Client: The target is a DinB-like domain-containing protein from a Phycisphaerae bacterium.

Target sequence: MDPSTLAQTVRYTEGLFTRFLEGFDEASRARQAPDLPNHPIWLLGHCGFSMNRVAAEFDGAPIAGDYYIEGDGSSGTPALFDITSIRIRSIPHDDPNLYPSLETGRACFHDAIERLANAAANSTRDWLQQEIDMHGTLLTRGDQVIRLCFHNGYHAGQLGDLRRAIGLPRVIA

Starting minibinder: MSEVDKVKRKIRFIYENHLLSKKEKEYIEDQLELIDELAKDNPYDPEVVKKAKEIYQEIIDKLLNEDFF

This is the structural model for those sequences.
Amino acid sequence: MDPSTLAQTVRYTEGLFTRFLEGFDEASRARQAPDLPNHPIWLLGHCGFSMNRVAAEFDGAPIAGDYYIEGDGSSGTPALFDITSIRIRSIPHDDPNLYPSLETGRACFHDAIERLANAAANSTRDWLQQEIDMHGTLLTRGDQVIRLCFHNGYHAGQLGDLRRAIGLPRVIA
Amino acid sequence: MSEVDKVKRKIRFIYENHLLSKKEKEYIEDQLELIDELAKDNPYDPEVVKKAKEIYQEIIDKLLNEDFF
């Protein structure tokens, strides 16, 4: 598995993901639809956090504190995600004031993309081939990065569904 | 607000605001009761605070520390 190809793949997902943000703005960043609770600002924070978690395993630095605070789920600010409110299985709040601005969410997601891509690019092939056991599933360190590329696409699809539900144009016809 | 209270608020947020099964909710309820028992005599005891934080991290590791979806 080639480190530079893996890094390129991570960066490629950013452009695809962010196309699905077209038509959302600061007023609509926490907008939901029936049975579609995952809103744009949550998705940016969630995907950004997920990439930071894996990147931290690669580069040994802490999860980026510039965008995150570990609070009680209601401690988000215009500049900071409360991790407890955007972690996997969390239910997004419909109050946009519990989340950062969309501008900050985009910056957070971009910086997570670059951190993960750089972590992959700086990896050795031996590191990428190292097997890990994740809850009974064997996968490699390289597979963790590949799964996050899919994860970005999966959540971009949730933006696509939300766009359709609220009458925004399709990104992919 | 005590450090134990801050930890319990984080745990309650998980309980109330995450997609959890009945068994997972019961597990969290049991952990909250354990924290209350540990803290009943002195919630400011550094060892009690440490144990409460370990319980919080165990909840994260068991229920929310997946690396995929």
């Amino acid at each position: 598995m080639d480190p530079s190809t893996l890094a390129q793949t991570v960066r490629y997902t950013e452009g695809l993901f962010t196309r699905f943000l077209e038509g959302f703005d600061e007023a609509s960043r926490a907008r939901q639809a029936p049975d579609l609770p995952n809103h744009p600002i949550w998705l940016l924070g969630h995907c950004g956090f997920s990439m930071n978690r894996v990147a931290a395993e690669f580069d040994g630095a802490p999860i980026a504190g510039d965008y995150y605070i570990e609070g009680d789920g209601s401690s988000g600010t215009p500049a900071l995600f409360d991790i407890t409110s955007i972690r996997i299985r969390s239910i997004p709040h419909d109050d946009p004031n519990l989340y950062p601005s969309l501008e900050t969410g985009r910056a957070c997601f971009h910086d997570a993309i670059e951190r993960l891509a750089n972590a992959a690019a700086n990896s050795t092939r031996d590191w990428l081939q190292q097997e890990i056991d994740m809850h009974g599933t064997l996968l490699t360190r390289g597979d963790q990065v590949i799964r996050l590329c899919f994860h970005n696409g999966y959540h971009a699809g949730q933006l696509g569904d939300l766009r359709r539900a609220i009458g925004l144009p399709r990104v992919i016809a | 607000m005590s450090e134990v209270d801050k930890v319990k608020r984080k745990i309650r947020f998980i309980y109330e605001n995450h997609l959890l099964s009945k068994k997972e909710k019961e597990y969290i309820e049991d952990q909250l009761e354990l924290i209350d028992e540990l803290a009943k005599d002195n919630p400011y005891d550094p060892e009690v605070v440490k144990k409460a934080k370990e319980i919080y991290q165990e909840i994260i590791d068991k229920l929310l520390n997946e690396d995929f979806f």

Consultant: All structures and binding effects here are computed predictions, not experimental measurements.

Client: What happens with His18→Trp/Leu20→Glu? Both sit in a binder loop, where His18 rests against the target's Arg89 and Ser90, and Leu20 only grazes Arg89.

Consultant: The pair is predicted to be harmful, so the starting sequence remains the working design. The mutant has no reliable bound model, and either replacement could be responsible.

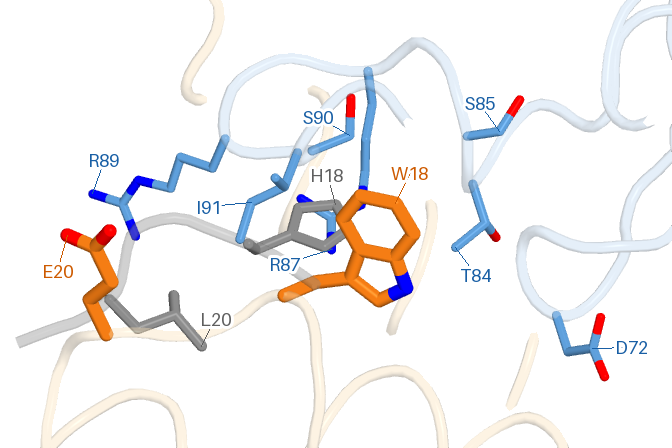
His18→Trp/Leu20→Glu near target Arg89 and Ser90, with old side chains in gray, new ones in orange and target residues in blue. Dashes in these pictures mark polar contacts in a single prediction; the description keeps to bonds found in a majority of the models.

Client: And His18→Met/Leu20→Ser, at those same positions beside target Arg89?

Consultant: Predicted affinity falls, and the working design stays. Again the binder cannot be placed with confidence. Losing the ring at 18 or the leucine at 20 may unsettle this loop, but the effects cannot be separated.

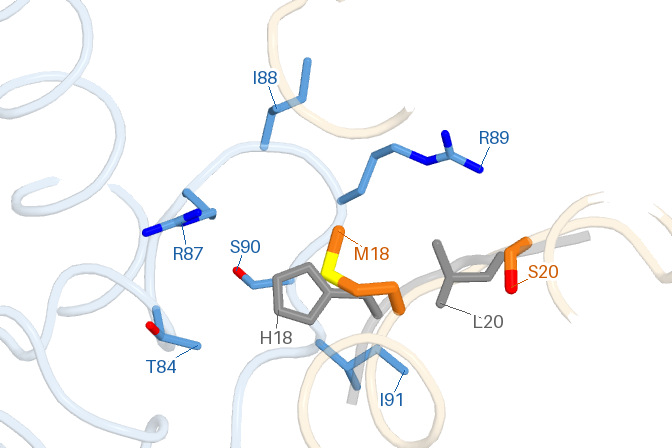
His18→Met/Leu20→Ser beside target Arg89, Ser90 and Ile91.

Client: How about Phe13→Tyr? In the binder's first helix, Phe13 lies against target Asp72, Gly73, Thr84, Ser85 and His93.

Consultant: The modelled interface improves, and this mutant becomes the working design. Tyr13 keeps that packing, apart from His93, and hydrogen-bonds to the backbone of Gly73. Binder Tyr56 also gains a hydrogen bond to target Arg87. A ring tipped with a hydroxyl probably suits this rather polar patch.

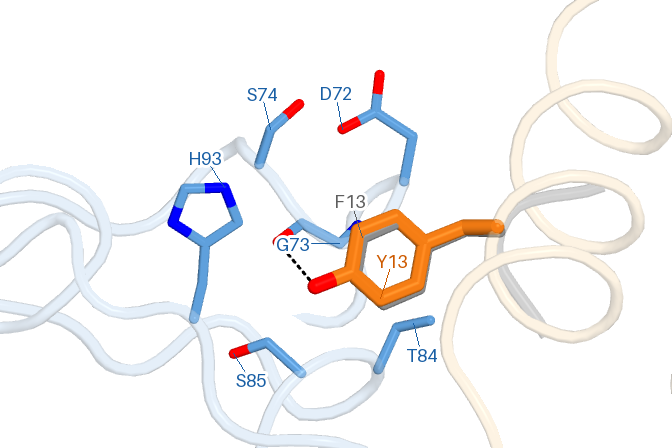
Phe13→Tyr among target Asp72, Gly73, Thr84, Ser85 and His93.

Client: What does Phe68→Tyr do in the binder's tail, where Phe68 contacts the target's helical Arg147 and Phe150?

Consultant: It is predicted to be harmless but no help, and is not kept. Tyr68 lies against target His135 instead, while its backbone hydrogen-bonds to Arg147. It seems to exchange one set of contacts for another of similar worth.

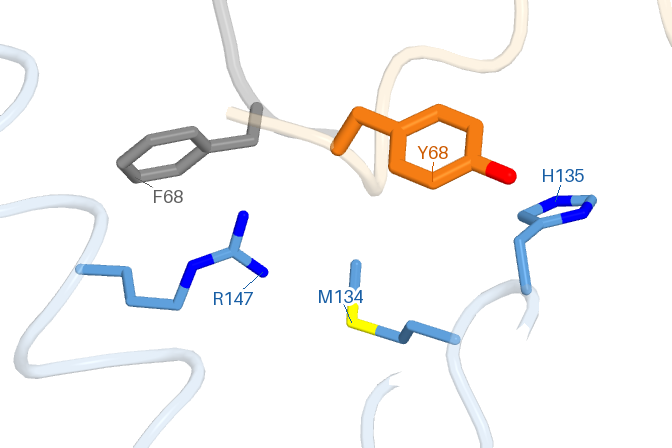
Phe68→Tyr near target Met134, His135 and Arg147, with the old binder overlaid on the new pose.

Client: Next door, binder Asp67 leans on target Met134. What of Asp67→Gln?

Consultant: Predicted affinity is essentially unchanged, so Asp67 stays. The glutamine only brushes Met134 and Arg147, and the backbone of binder Phe68 gains a hydrogen bond to Arg147. The negative charge at 67 appears dispensable here.

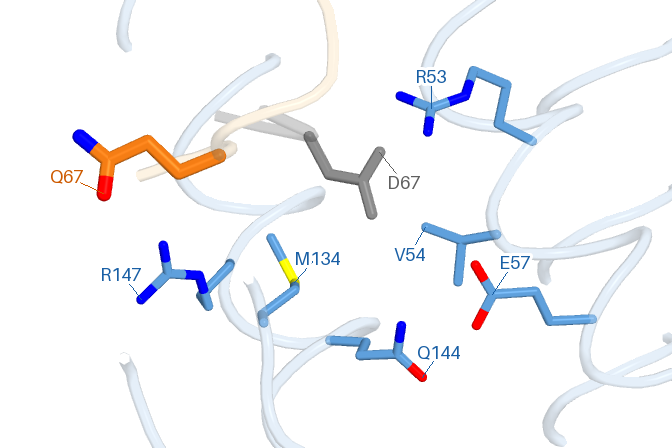
Asp67→Gln near target Met134, Gln144 and Arg147.

Client: And Asn65→Ile? This binder loop residue hydrogen-bonds to target Arg53 and, through its backbone, to His135.

Consultant: That is expected to hurt, and it is dropped. No dependable pose emerges. Isoleucine cannot make side-chain hydrogen bonds, and its branched, greasy shape may fit poorly in a loop facing polar residues.

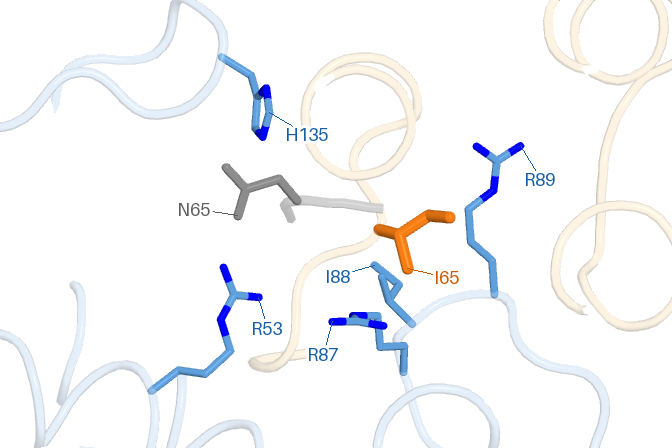
Asn65→Ile near target Arg53 and His135, with the mutant overlaid on the earlier pose.

Client: Take Leu20→Val/Glu24→Arg/Phe69→Gln. Leu20 skims target Arg89, Glu24 in the binder's second helix forms a salt bridge with it, and the terminal Phe69 sits against target Phe150, His151 and Tyr154.

Consultant: The modelled interface deteriorates sharply, leaving no trustworthy pose, and none of these is kept. Arg24 would put a positive charge beside Arg89, and Gln69 would withdraw a ring from an aromatic patch. Both are plausible causes, though no replacement is isolated.

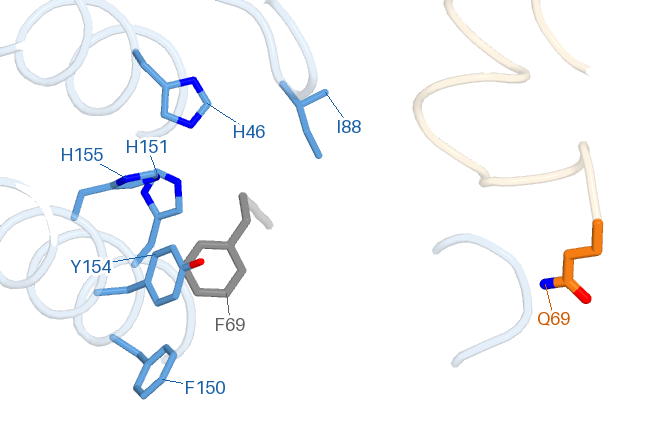
Phe69→Gln near target Phe150, His151 and Tyr154, with the mutant overlaid on the earlier pose.

Client: What about His18→Tyr/Leu64→Glu/Phe69→Trp? His18 touches target Arg89 and Ser90, Leu64 in the binder's tail touches Arg87 and Arg89, and Phe69 occupies that aromatic patch.

Consultant: Together they are predicted to boost binding, and all enter the working design. Tyr18 keeps the histidine's contacts, adds Arg87 and hydrogen-bonds to the backbone of target Thr84. Glu64 forms a salt bridge with target Arg53, while Trp69 covers the same residues as phenylalanine did.

Elsewhere, binder Leu63 packs against Arg89 and binder Glu66 pairs with its charge. Binder Lys10 and Tyr13 lose their hydrogen bonds to the target backbone, and Asp67 leaves Met134. The new polar contacts may outweigh those losses, but the credit belongs to the set.

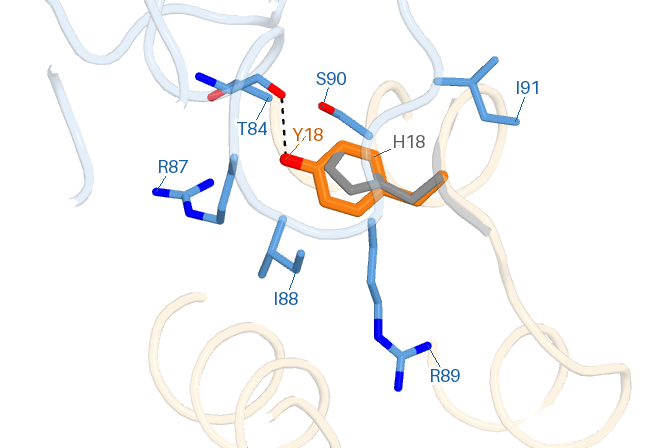
His18→Tyr beside target Thr84, Arg87, Arg89 and Ser90.

Client: Does Leu38→Ile matter? Leu38, in the binder's second helix, has no lasting contact with the target.

Consultant: It is predicted to be neutral, and Leu38 stays. Isoleucine makes no steady contact either, and a similar hydrophobic residue away from the interface probably changes little.

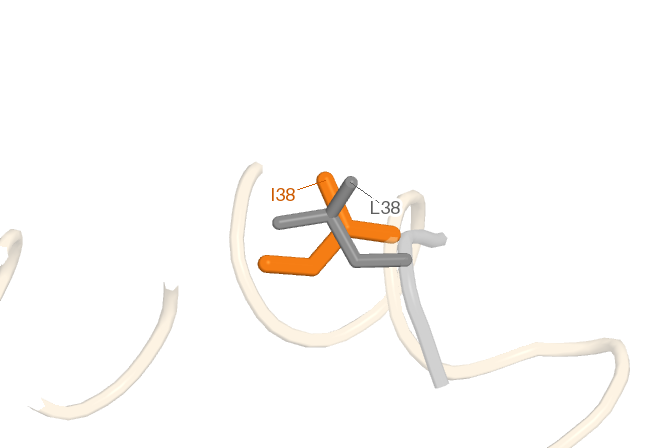
Leu38→Ile, with no target residue near enough to be drawn.

Client: And Leu19→Lys/Asn65→Ser? Binder Leu19 hydrogen-bonds through its backbone to target Arg89 and rests on Ile91, while Asn65 now lies against target His135.

Consultant: Predicted affinity rises, and both are carried forward. Lys19 preserves the backbone bonds and the Ile91 contact, plausibly using its long hydrocarbon stem. Ser65 hardly reaches His135. These contacts do not explain the gain, and neither replacement can claim it alone.

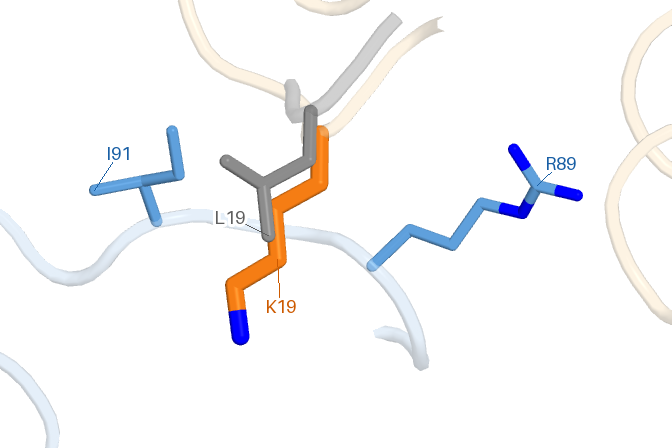
Leu19→Lys beside target Arg89 and Ile91.

Client: Consider Tyr18→Arg/Leu63→Tyr/Asp67→Glu. Tyr18 bonds to the target's Thr84 backbone and contacts Arg89 and Ser90. Leu63, in the binder's third helix, packs against Arg89 and bonds to it through its backbone. Asp67 just grazes target Ile88 and Arg147.

Consultant: This is predicted to be very harmful, so the working design stands. The model finds no convincing placement. Arg18 would bring positive charge to an arginine-rich loop, and Tyr63 might crowd Arg89, but the blame cannot be divided.

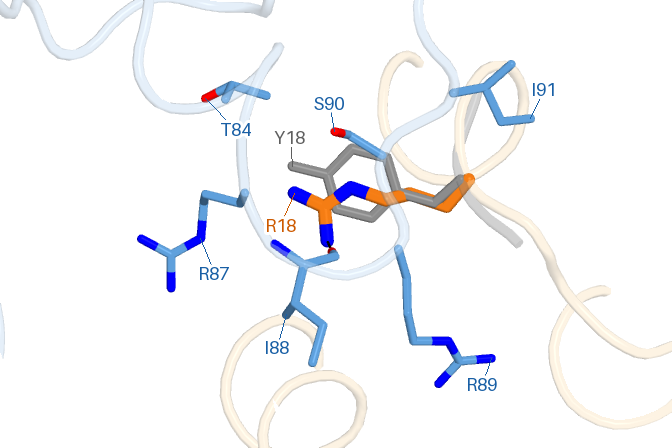
Tyr18→Arg beside target Thr84, Arg87, Arg89 and Ser90.

Client: How does Tyr13→Gln/Leu20→Asn/Trp69→Gln fare? Tyr13 covers target Asp72, Gly73, Thr84 and Ser85, Leu20 brushes Arg89, and Trp69 meets Arg147, Phe150 and His151.

Consultant: It is expected to hurt badly and is set aside. There is no reliable complex to inspect. Removing aromatic rings from separate parts of the interface probably costs too much packing, though Asn20 could also contribute.

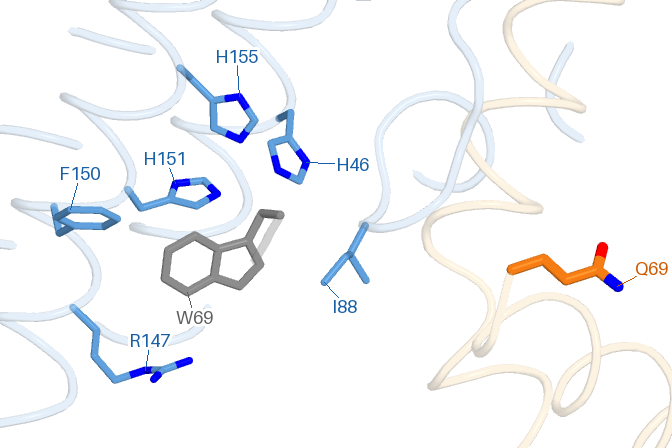
Trp69→Gln near target Arg147, Phe150 and His151, with the mutant overlaid on the earlier pose.

Client: What about Asp61→His/Glu64→Leu? Asp61, in the binder's third helix, scarcely meets target His135. Glu64 forms salt bridges with target Arg53 and Arg87, touches Ile88 and bonds through its backbone to His135.

Consultant: The pair is predicted to diminish binding and is not adopted. His61 remains marginal. Leu64 packs against Arg87, Ile88 and Arg89, and binder Trp69 gains contact with target Tyr154, but the salt bridges are gone. Charge pairing probably serves position 64 better than hydrophobic packing, although position 61 loses an acid too.

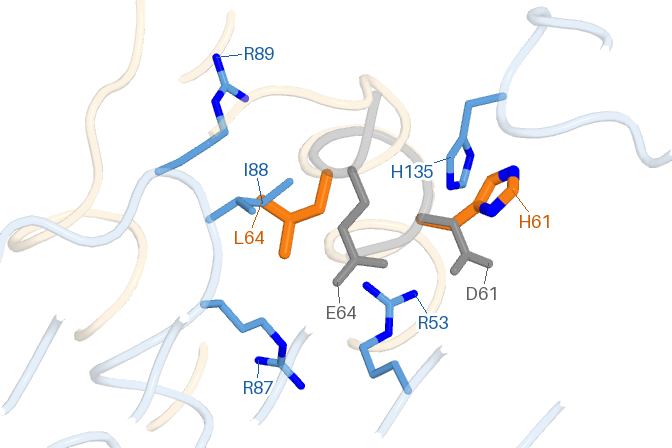
Asp61→His/Glu64→Leu near target Arg53, Arg87, Ile88, Arg89 and His135.

Client: What does Phe68→Tyr do in the present working design, where Phe68 only skims target Tyr154?

Consultant: Here it is predicted to be helpful, and it is kept. Tyr68 settles against target Arg89, and binder Trp69 gains contact with Tyr154, while binder Lys10 loses contact with Asp72. The replacement was neutral earlier, so the intervening changes probably let the tail seat differently.

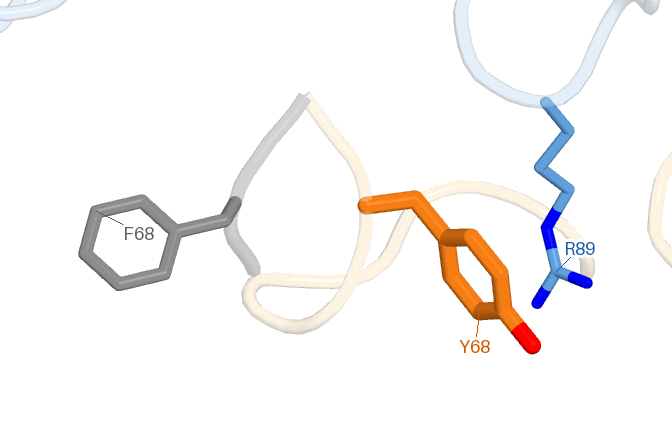
Phe68→Tyr beside target Arg89, with the old binder overlaid on the new pose.

Client: And Lys10→Leu, in the binder's first helix, where the lysine rests on target Gly71?

Consultant: Predicted affinity falls, so Lys10 stays. Leucine touches Gly71, Asp72 and Thr84, but binder Tyr56 stops packing against target Glu70. A positive side chain likely suits this acidic loop better, even though leucine makes broader contact.

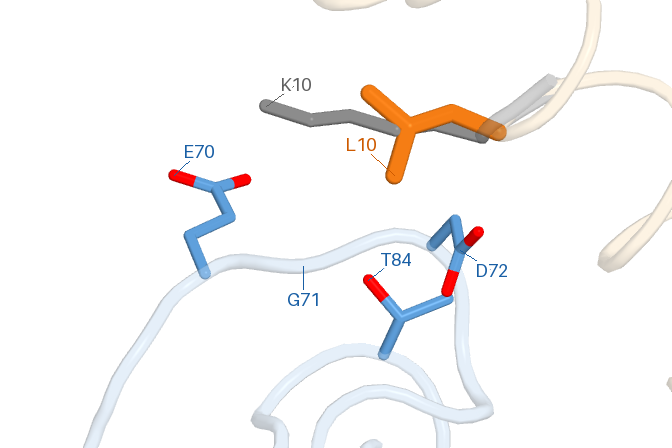
Lys10→Leu near target Glu70, Gly71, Asp72 and Thr84.

Client: What of Tyr13→Ser, where the binder's ring lies across target Asp72, Gly73, Thr84 and Ser85?

Consultant: The modelled interface deteriorates severely, and Tyr13 is retained. No credible pose remains. Serine has a hydroxyl but lacks the ring's reach and surface, which suggests that aromatic packing is central here.

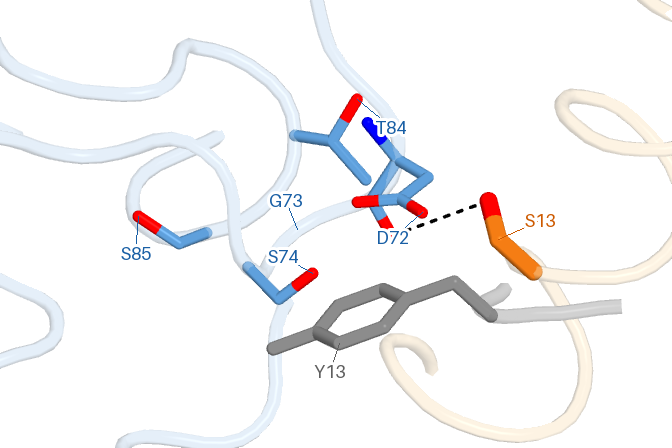
Tyr13→Ser among target Asp72, Gly73, Thr84 and Ser85.

Client: Which design comes out best overall?

Consultant: The one carrying Phe13→Tyr/His18→Tyr/Leu19→Lys/Leu64→Glu/Asn65→Ser/Phe68→Tyr/Phe69→Trp. It is predicted to bind far better than the start, with a confidently modelled interface.

Final sequence: MSEVDKVKRKIRYIYENYKLSKKEKEYIEDQLELIDELAKDNPYDPEVVKKAKEIYQEIIDKLESEDYW

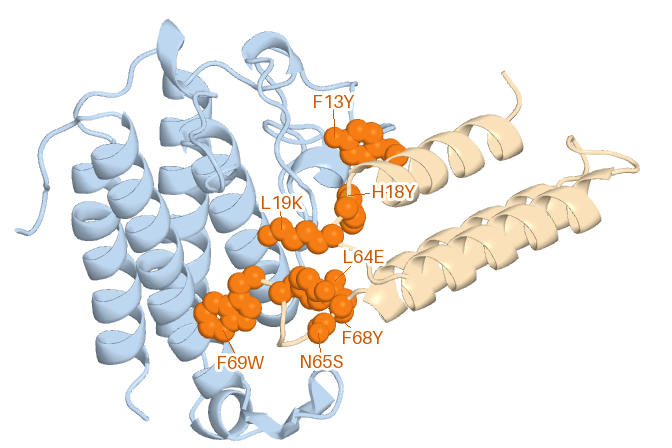
The final complex, with the target in pale blue, the binder in pale orange and side chains that differ from the start as orange spheres.

Client: So what does this target want from a binder?

Consultant: The predictions favor aromatic rings at several sites, with matching charges around them. The clearest case is tyrosine at binder position 13, against target Asp72, Gly73, Thr84 and Ser85. Tyrosine at 68 helps where it can reach target Arg89. Tyrosine at 18, on the same target loop, and tryptophan at 69, against Arg147, Phe150, His151 and Tyr154, are supported only as part of a combination.

Binder Arg9 and Lys10 supply positive charge near the target's acidic Glu70 to Asp72 stretch. Binder Glu24, Glu64 and Glu66 pair with target Arg89, Arg53 and Arg147, respectively. The backbones of binder residues 17, 19 and 63 hydrogen-bond to target Ile91 or Arg89, and binder Tyr56 bonds to Glu70 and Arg87.

The predictions argue against a small side chain at 13, leucine at 10 and isoleucine at 65. On weaker evidence from combined replacements, they also discourage arginine at 18 or 24, glutamine at 69, losing the acid at 64, and replacing Leu20, which changes only in mutants that fare worse.